The target is large ribosomal subunit protein bL21 from Ureaplasma parvum serovar 3.

Target sequence: MFAIFQTGGKQYKVQQGEKIYVEKLDLEVGSKISFDQVIMVEGSVGTPFVKNAVVNATVIKQGKQKKINIIKFKSKKHHLKRQGHRQPYTQLVIDSISVK

Starting antibody Fv, numbered sequentially along each chain: VH: QLQLQESGPGLVKPSETLTLTCTVSGGSISTGHLRWVWIRQPPGKGLEWIGHIGRYVEPSYNPSLKSRVTVSVDTSKNQFSLKLNSVAATDTALYYCARSGGKTTGRAFDIWGQGTLVTVSS VL: QSALTQPASVSGSPGQSITISCTGTSSDVEYSDYVSWYQQHPGKAPELMIYKVSKRPSGVSDRFSGSKSGNTASLTISGLQAEDEADYYCSSRADPNTRVFGGGTKLTVL

The two are predicted to dock like this:
């Protein structure tokens, strides 16, 4: 059974047992989380969300993506500045998708 | 800005059930990383953590109160509630609701209601 | 049940530094960065002063600082002022899903 849910302004297509990476959530590893902004479940399309549909997940990791280099220039002197940046993420495992 | 306001009876008879409600305004109770907390303070005494609930977390309670206490959420009213069964004189206290932040705040209680006094008396 | 032990009272003169201790079991303080401190003036709700052992919320004076060593957390108030006279509470985890407060400390400014 597949669902599409929305969190952090992004949509995710998921099924039970799948591991996904989402925008960082300020939760401890092992936290249970439920998403009720479910756009679609097995051909049922929400207006805007499918009523009584929930995607249940567990936080399995908090981390940052691989470092990327950001190059900045300063006016009046050609100054090359390199700055590392790593996008924070939360890794989830999808425990279940339920519709009542 | 988010504000919390406690409401409920000021007087409850012994052996009855105390029910209090906290109304959240200026923000959503459904914010997923936050926890919603009940804390009490008997007159002239210290703070006692009662329990909490959150969108993604089952309720947890102070072990000394666990057998008598229930915390619940009503998302349609943007409220959370405390039930304390079988009250006694020792449950007389100023009851606060509070917001607990996410992991990055160490779950600190960063927003508090004004408190509501509950007296248990026959 | 885990408990956090604070002195019942401390006192100091204006301009001095004072420290309030908060001692728990190993798991309450030593292995947790979930320590927070609250100031409560008479008739008022508590106010968060320090979170995550040593961090200050916006609007809290830098005269307030926090630290931890072993199973003891400490709140230090430098440059003591009359308005610092209040009750102070520490809080930490009792286990992953529950919290506990210390017994509170009355600070008197002489």

Every structure here is a computed model, and every binding outcome is a prediction rather than a measurement.

The first mutant combines heavy G102S and heavy K103Y, and predicted affinity decreases. In the starting design, heavy K103 in CDR-H3 forms a backbone hydrogen bond with target D26 and lies along target D26, L27 and E28, while heavy G102 only grazes D26. The mutant cannot be placed reliably, so crowding of the loop is only a possible explanation.

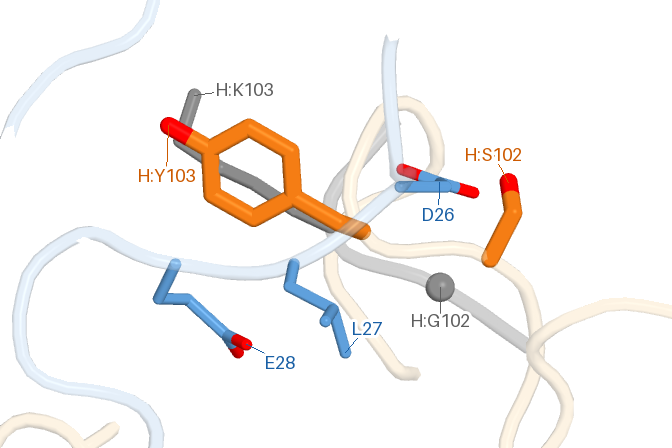
Heavy G102S and K103Y beside target D26, L27 and E28, with old side chains gray, new ones orange and target residues blue. In every panel, a dashed line is a polar contact in that particular model; the text counts only contacts that most of the models share.

Heavy Y56N with light Y34T is predicted to be damaging relative to the start. Heavy Y56 rests against target I33 and S34, and light Y34 hydrogen-bonds to target E28. The shorter replacements may not reach these partners, though their positions are uncertain.

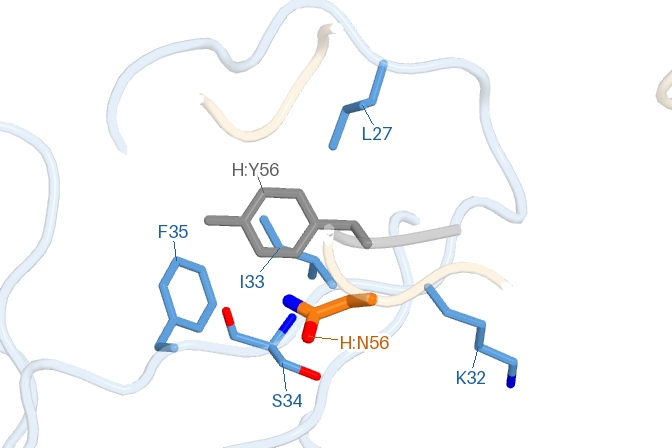
Heavy Y56N, overlaid on the earlier pose, near target L27 and K32 to F35.

With heavy T104R and heavy R107H, predicted affinity increases sharply. Heavy R104 keeps the backbone hydrogen bond to target D26 but loses threonine's side-chain bond. Heavy H107 trades a salt bridge with target E28 for packing against L27 and E28 and a bond to the E28 backbone. Elsewhere, heavy Y56 pairs backbones with target S34 and heavy R35 bonds to target S31, suggesting a better overall fit. Both mutations carry forward.

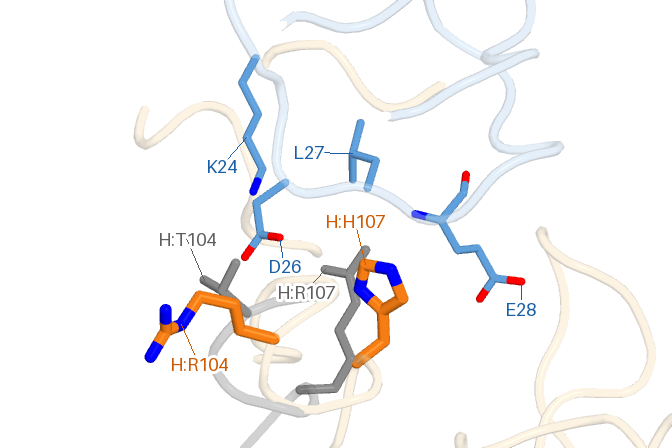
Heavy T104R and R107H with target K24, D26, L27 and E28.

Adding heavy I29V and heavy K103Y to this design lowers predicted affinity steeply. Heavy I29 has no lasting contact with the target, whereas heavy K103 runs along the target loop from D26 to E28. That makes the lysine the likelier source of the loss, but there is no dependable model of the mutant to confirm it.

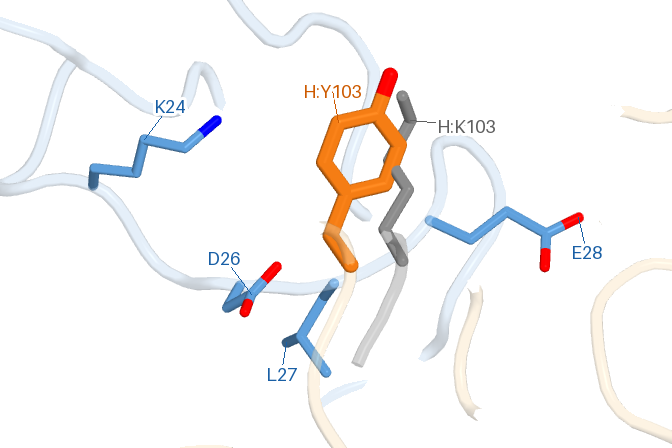
Heavy K103Y with target K24, D26, L27 and E28.

Heavy K103Y paired with heavy H107R is predicted to be very damaging. Both original residues hold the target's D26 to E28 loop, and without them the binder finds no clear placement. Every mutant containing heavy K103Y has lost ground, which suggests that a rigid ring suits this acidic loop less than a flexible, positive lysine, although the mutation is never tested alone.

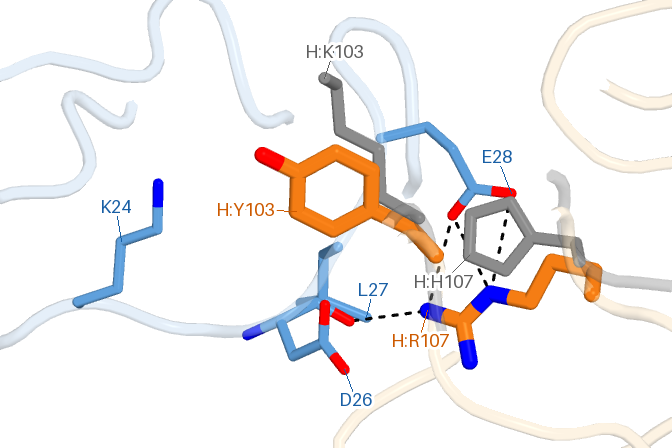
Heavy K103Y and H107R beside target K24, D26, L27 and E28.

Next come heavy R55H and light R93E, which bring a large decrease in predicted affinity. In the best design so far, heavy R55 forms a salt bridge with target D36, and light R93 with target E28. Histidine is shorter and mostly neutral, and glutamate reverses the charge. Lost attraction is a plausible cause, though the mutant's geometry is unresolved.

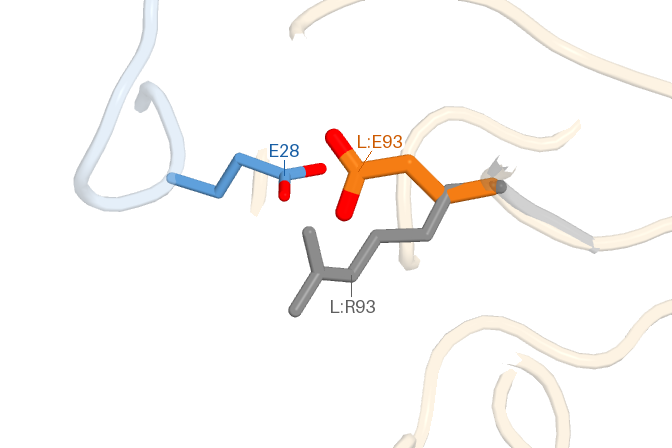
Light R93E, overlaid on the earlier pose, next to target E28.

Heavy H33F with heavy V57I is predicted to be advantageous. Where heavy H33 touched target D26, the phenylalanine settles against target L25, L27 and F35, a hydrophobic patch that should suit a nonpolar ring. Heavy I57 keeps valine's contact with target L27. The contacts change more at heavy position 33, but the gain belongs to the pair, and both join the best design so far.

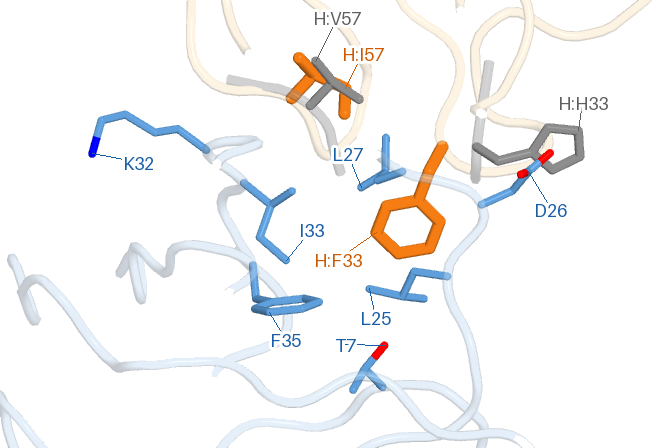
Heavy H33F and V57I among target residues including L25, D26, L27 and F35.

Predicted affinity falls sharply with heavy R35W and light R99L. Heavy R35 had hydrogen-bonded to target S31, and light R99 had formed a salt bridge with target E28. No trustworthy complex emerges, but replacing positive side chains with hydrophobic ones probably fits poorly beside this polar, acidic stretch.

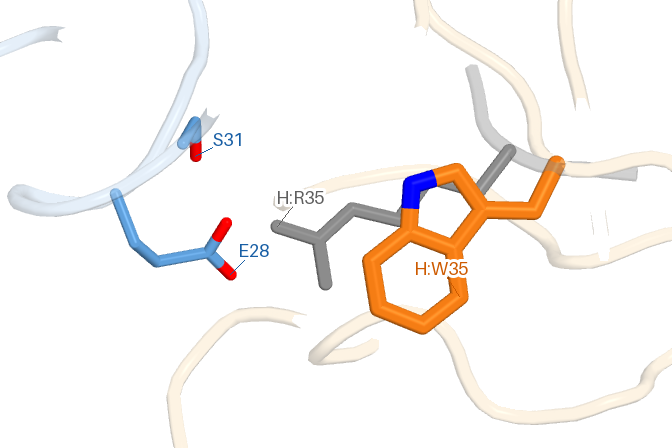
Heavy R35W with target E28 and S31.

The mutant carrying heavy E58I and light P96V is predicted to be strongly damaging. Heavy I58 keeps the backbone pairing with target K32, adds contact with target S34 and N56, and removes a negative charge near target D95. Light V96, however, touches only target G30, where proline spanned E28, V29 and G30. Heavy F33 also loses target F35, and heavy I57 loses target L27. These losses may outweigh whatever the isoleucine offers.

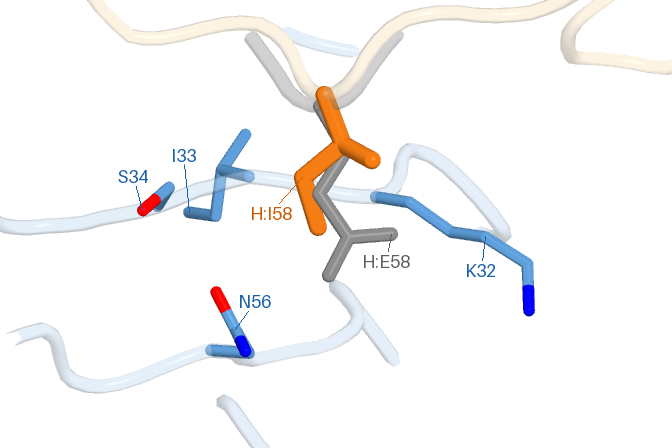
Heavy E58I with target K32, I33, S34 and N56.

Combining heavy G102Y with light Y34F decreases predicted affinity. Heavy Y102 reaches target D26 and L27 and bonds to the D26 backbone, but neighboring heavy K103 loses its own backbone pairing with that residue. Light F34 only brushes target E28, which the tyrosine had pressed against. The new contacts seem to come at the expense of existing ones.

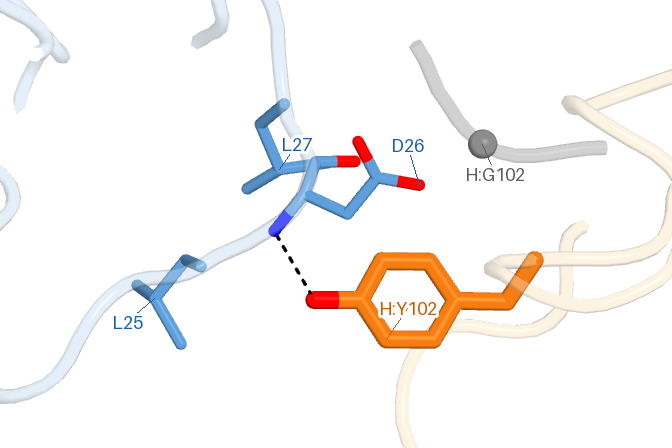
Heavy G102Y beside target L25, D26 and L27.

Heavy R104K and light R93Y together cut predicted affinity substantially. Although lysine preserves the charge, heavy K104 no longer holds target D26, and light Y93 gives up the salt bridge to target E28, scarcely reaching it. The binder thus appears to loosen its grip on both acidic residues of the loop, despite new hydrogen bonds to E28 from heavy H107 and light Y34.

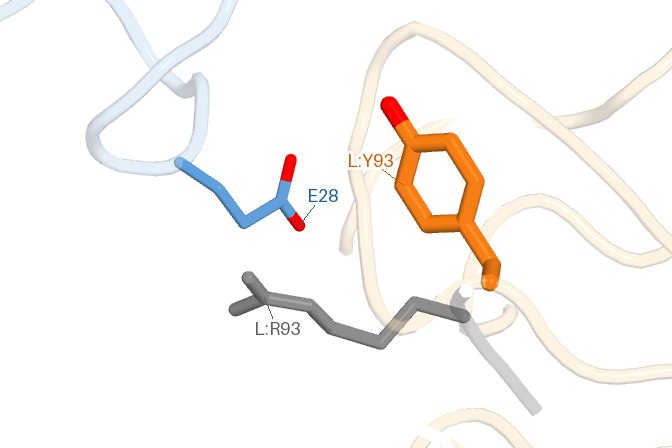
Light R93Y next to target E28.

For heavy F33W with light P96G, the prediction is a large drop in affinity. Heavy W33 still meets target L25 and F35 but not L27, and light G96 exchanges proline's packing for a backbone hydrogen bond to target E28. The whole binder shifts, breaking the backbone pairings of heavy E58 with target K32 and heavy K103 with target D26. Either the bulkier ring or the more flexible CDR-L3 could be responsible.

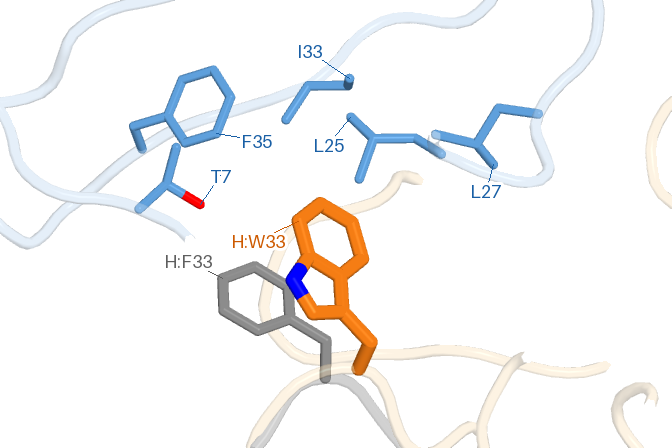
Heavy F33W, with the old binder overlaid on the new pose, near target T7, L25, L27, I33 and F35.

Introducing heavy H107Q and light Y34D is predicted to be highly damaging. Heavy Q107 hydrogen-bonds to target E28 but lacks histidine's packing against L27 and E28. Light D34 brings a negative charge close to that same glutamate, where repulsion is likely. Heavy K103 also lets go of target D26.

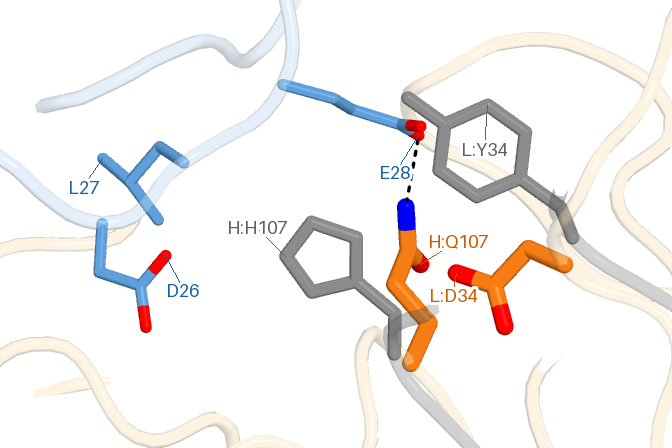
Heavy H107Q and light Y34D with target D26, L27 and E28.

With heavy F33Y and light P96V, predicted affinity decreases. Heavy Y33 retains target L25 and L27 but not F35, and light V96 sits against target G30 and S31, away from E28 and V29. Each replacement of light P96 has accompanied a loss, so its ring may help shape CDR-L3, though another mutation is always present.

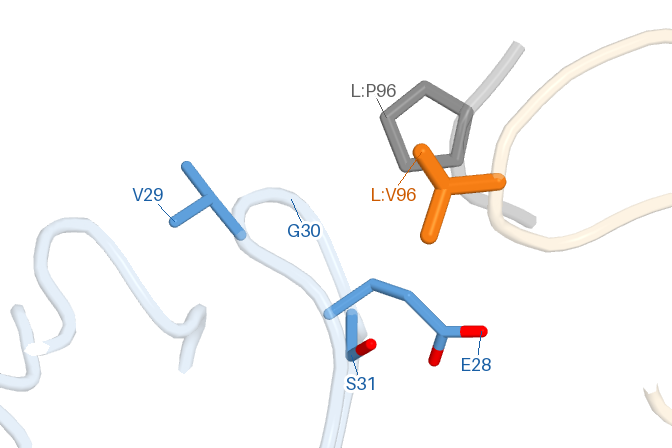
Light P96V along target E28, V29, G30 and S31.

Heavy E58S with heavy H107R increases predicted affinity. Heavy S58 keeps the backbone pairing with target K32 and adds hydrogen bonds to the backbone of target I33 and S34 and to the S34 side chain. The like-charge encounter with target D95 disappears too, but isoleucine also removed that, so serine's small size and hydroxyl may matter more. Heavy R107 and heavy R35 both form salt bridges with target E28. Heavy H107R has now appeared in a loss and a gain, leaving its own contribution unclear. Both mutations are kept.

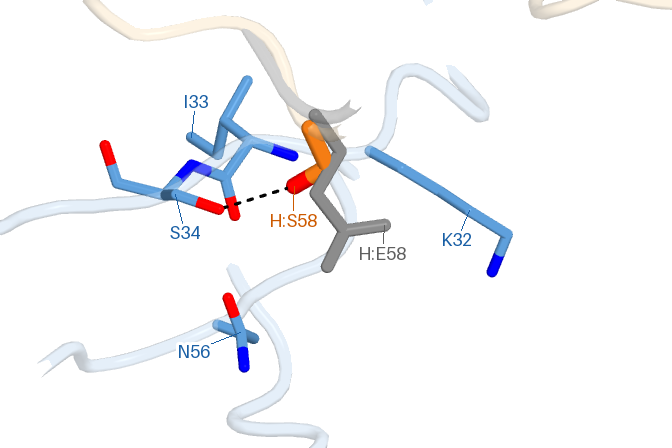
Heavy E58S with target K32, I33, S34 and N56.

Heavy F33E plus light N97W is predicted to be severely damaging against the best design so far. Heavy F33 had rested on target L25 and L27, unfavorable neighbors for a charge. Light N97 had bonded to the backbone of target G30 and K32, which bulky tryptophan is unlikely to reproduce. The mutant's placement is too uncertain to check either explanation.

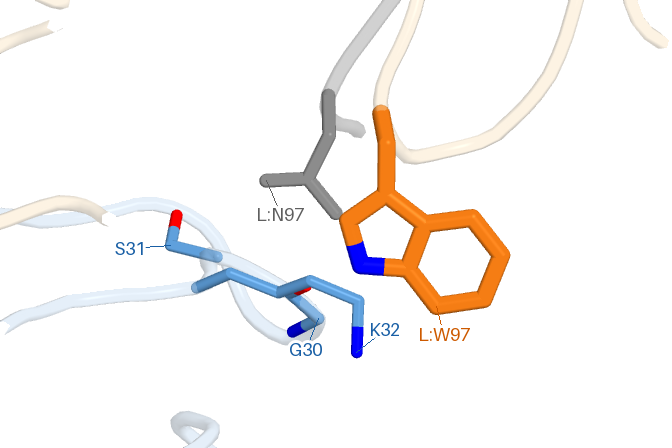
Light N97W, overlaid on the earlier pose, near target G30, S31 and K32.

The best design overall differs from the start by heavy H33F, V57I, E58S and T104R, with heavy position 107 back at arginine. Its predicted affinity is far higher than the start's, and its interface is modeled with confidence.

Final sequence: VH: QLQLQESGPGLVKPSETLTLTCTVSGGSISTGFLRWVWIRQPPGKGLEWIGHIGRYISPSYNPSLKSRVTVSVDTSKNQFSLKLNSVAATDTALYYCARSGGKRTGRAFDIWGQGTLVTVSS VL: QSALTQPASVSGSPGQSITISCTGTSSDVEYSDYVSWYQQHPGKAPELMIYKVSKRPSGVSDRFSGSKSGNTASLTISGLQAEDEADYYCSSRADPNTRVFGGGTKLTVL

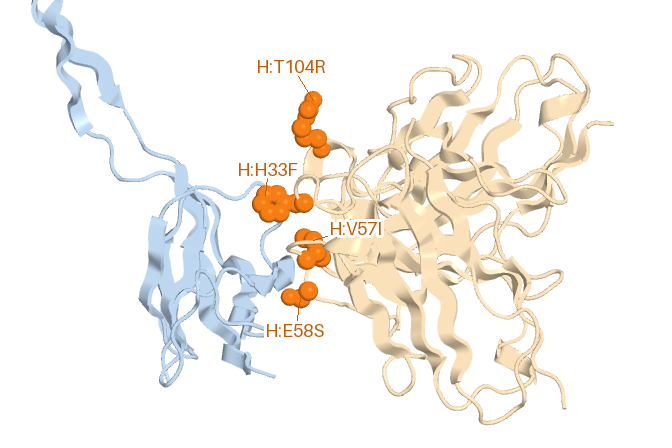
The final complex, with the target pale blue, the binder pale orange and side chains that differ from the start as orange spheres.

Against this target, the predictions favor positive side chains facing the acidic residues: heavy K103 at target D26, heavy R35 and R107 at target E28, and heavy R55 at target D36. Light Y34 adds a hydrogen bond to E28, and histidine at heavy 107 also appears in improved designs. Target L25 and L27 suit a nonpolar ring such as heavy F33. Along the target strand from G30 to S34, the models favor backbone pairing by heavy Y56 and small polar side chains at heavy S58 and light N97, with light P96 against target V29 and G30.

Because the mutations come in pairs, the cautions about single positions are inferences. The predictions disfavor negative charge near target E28 or the leucine patch, and bulky aromatics at heavy 35, 102 and 103 or light 97. They also argue against enlarging heavy F33, replacing light P96, or giving up the arginines at heavy 55 and 104 and light 93 and 99.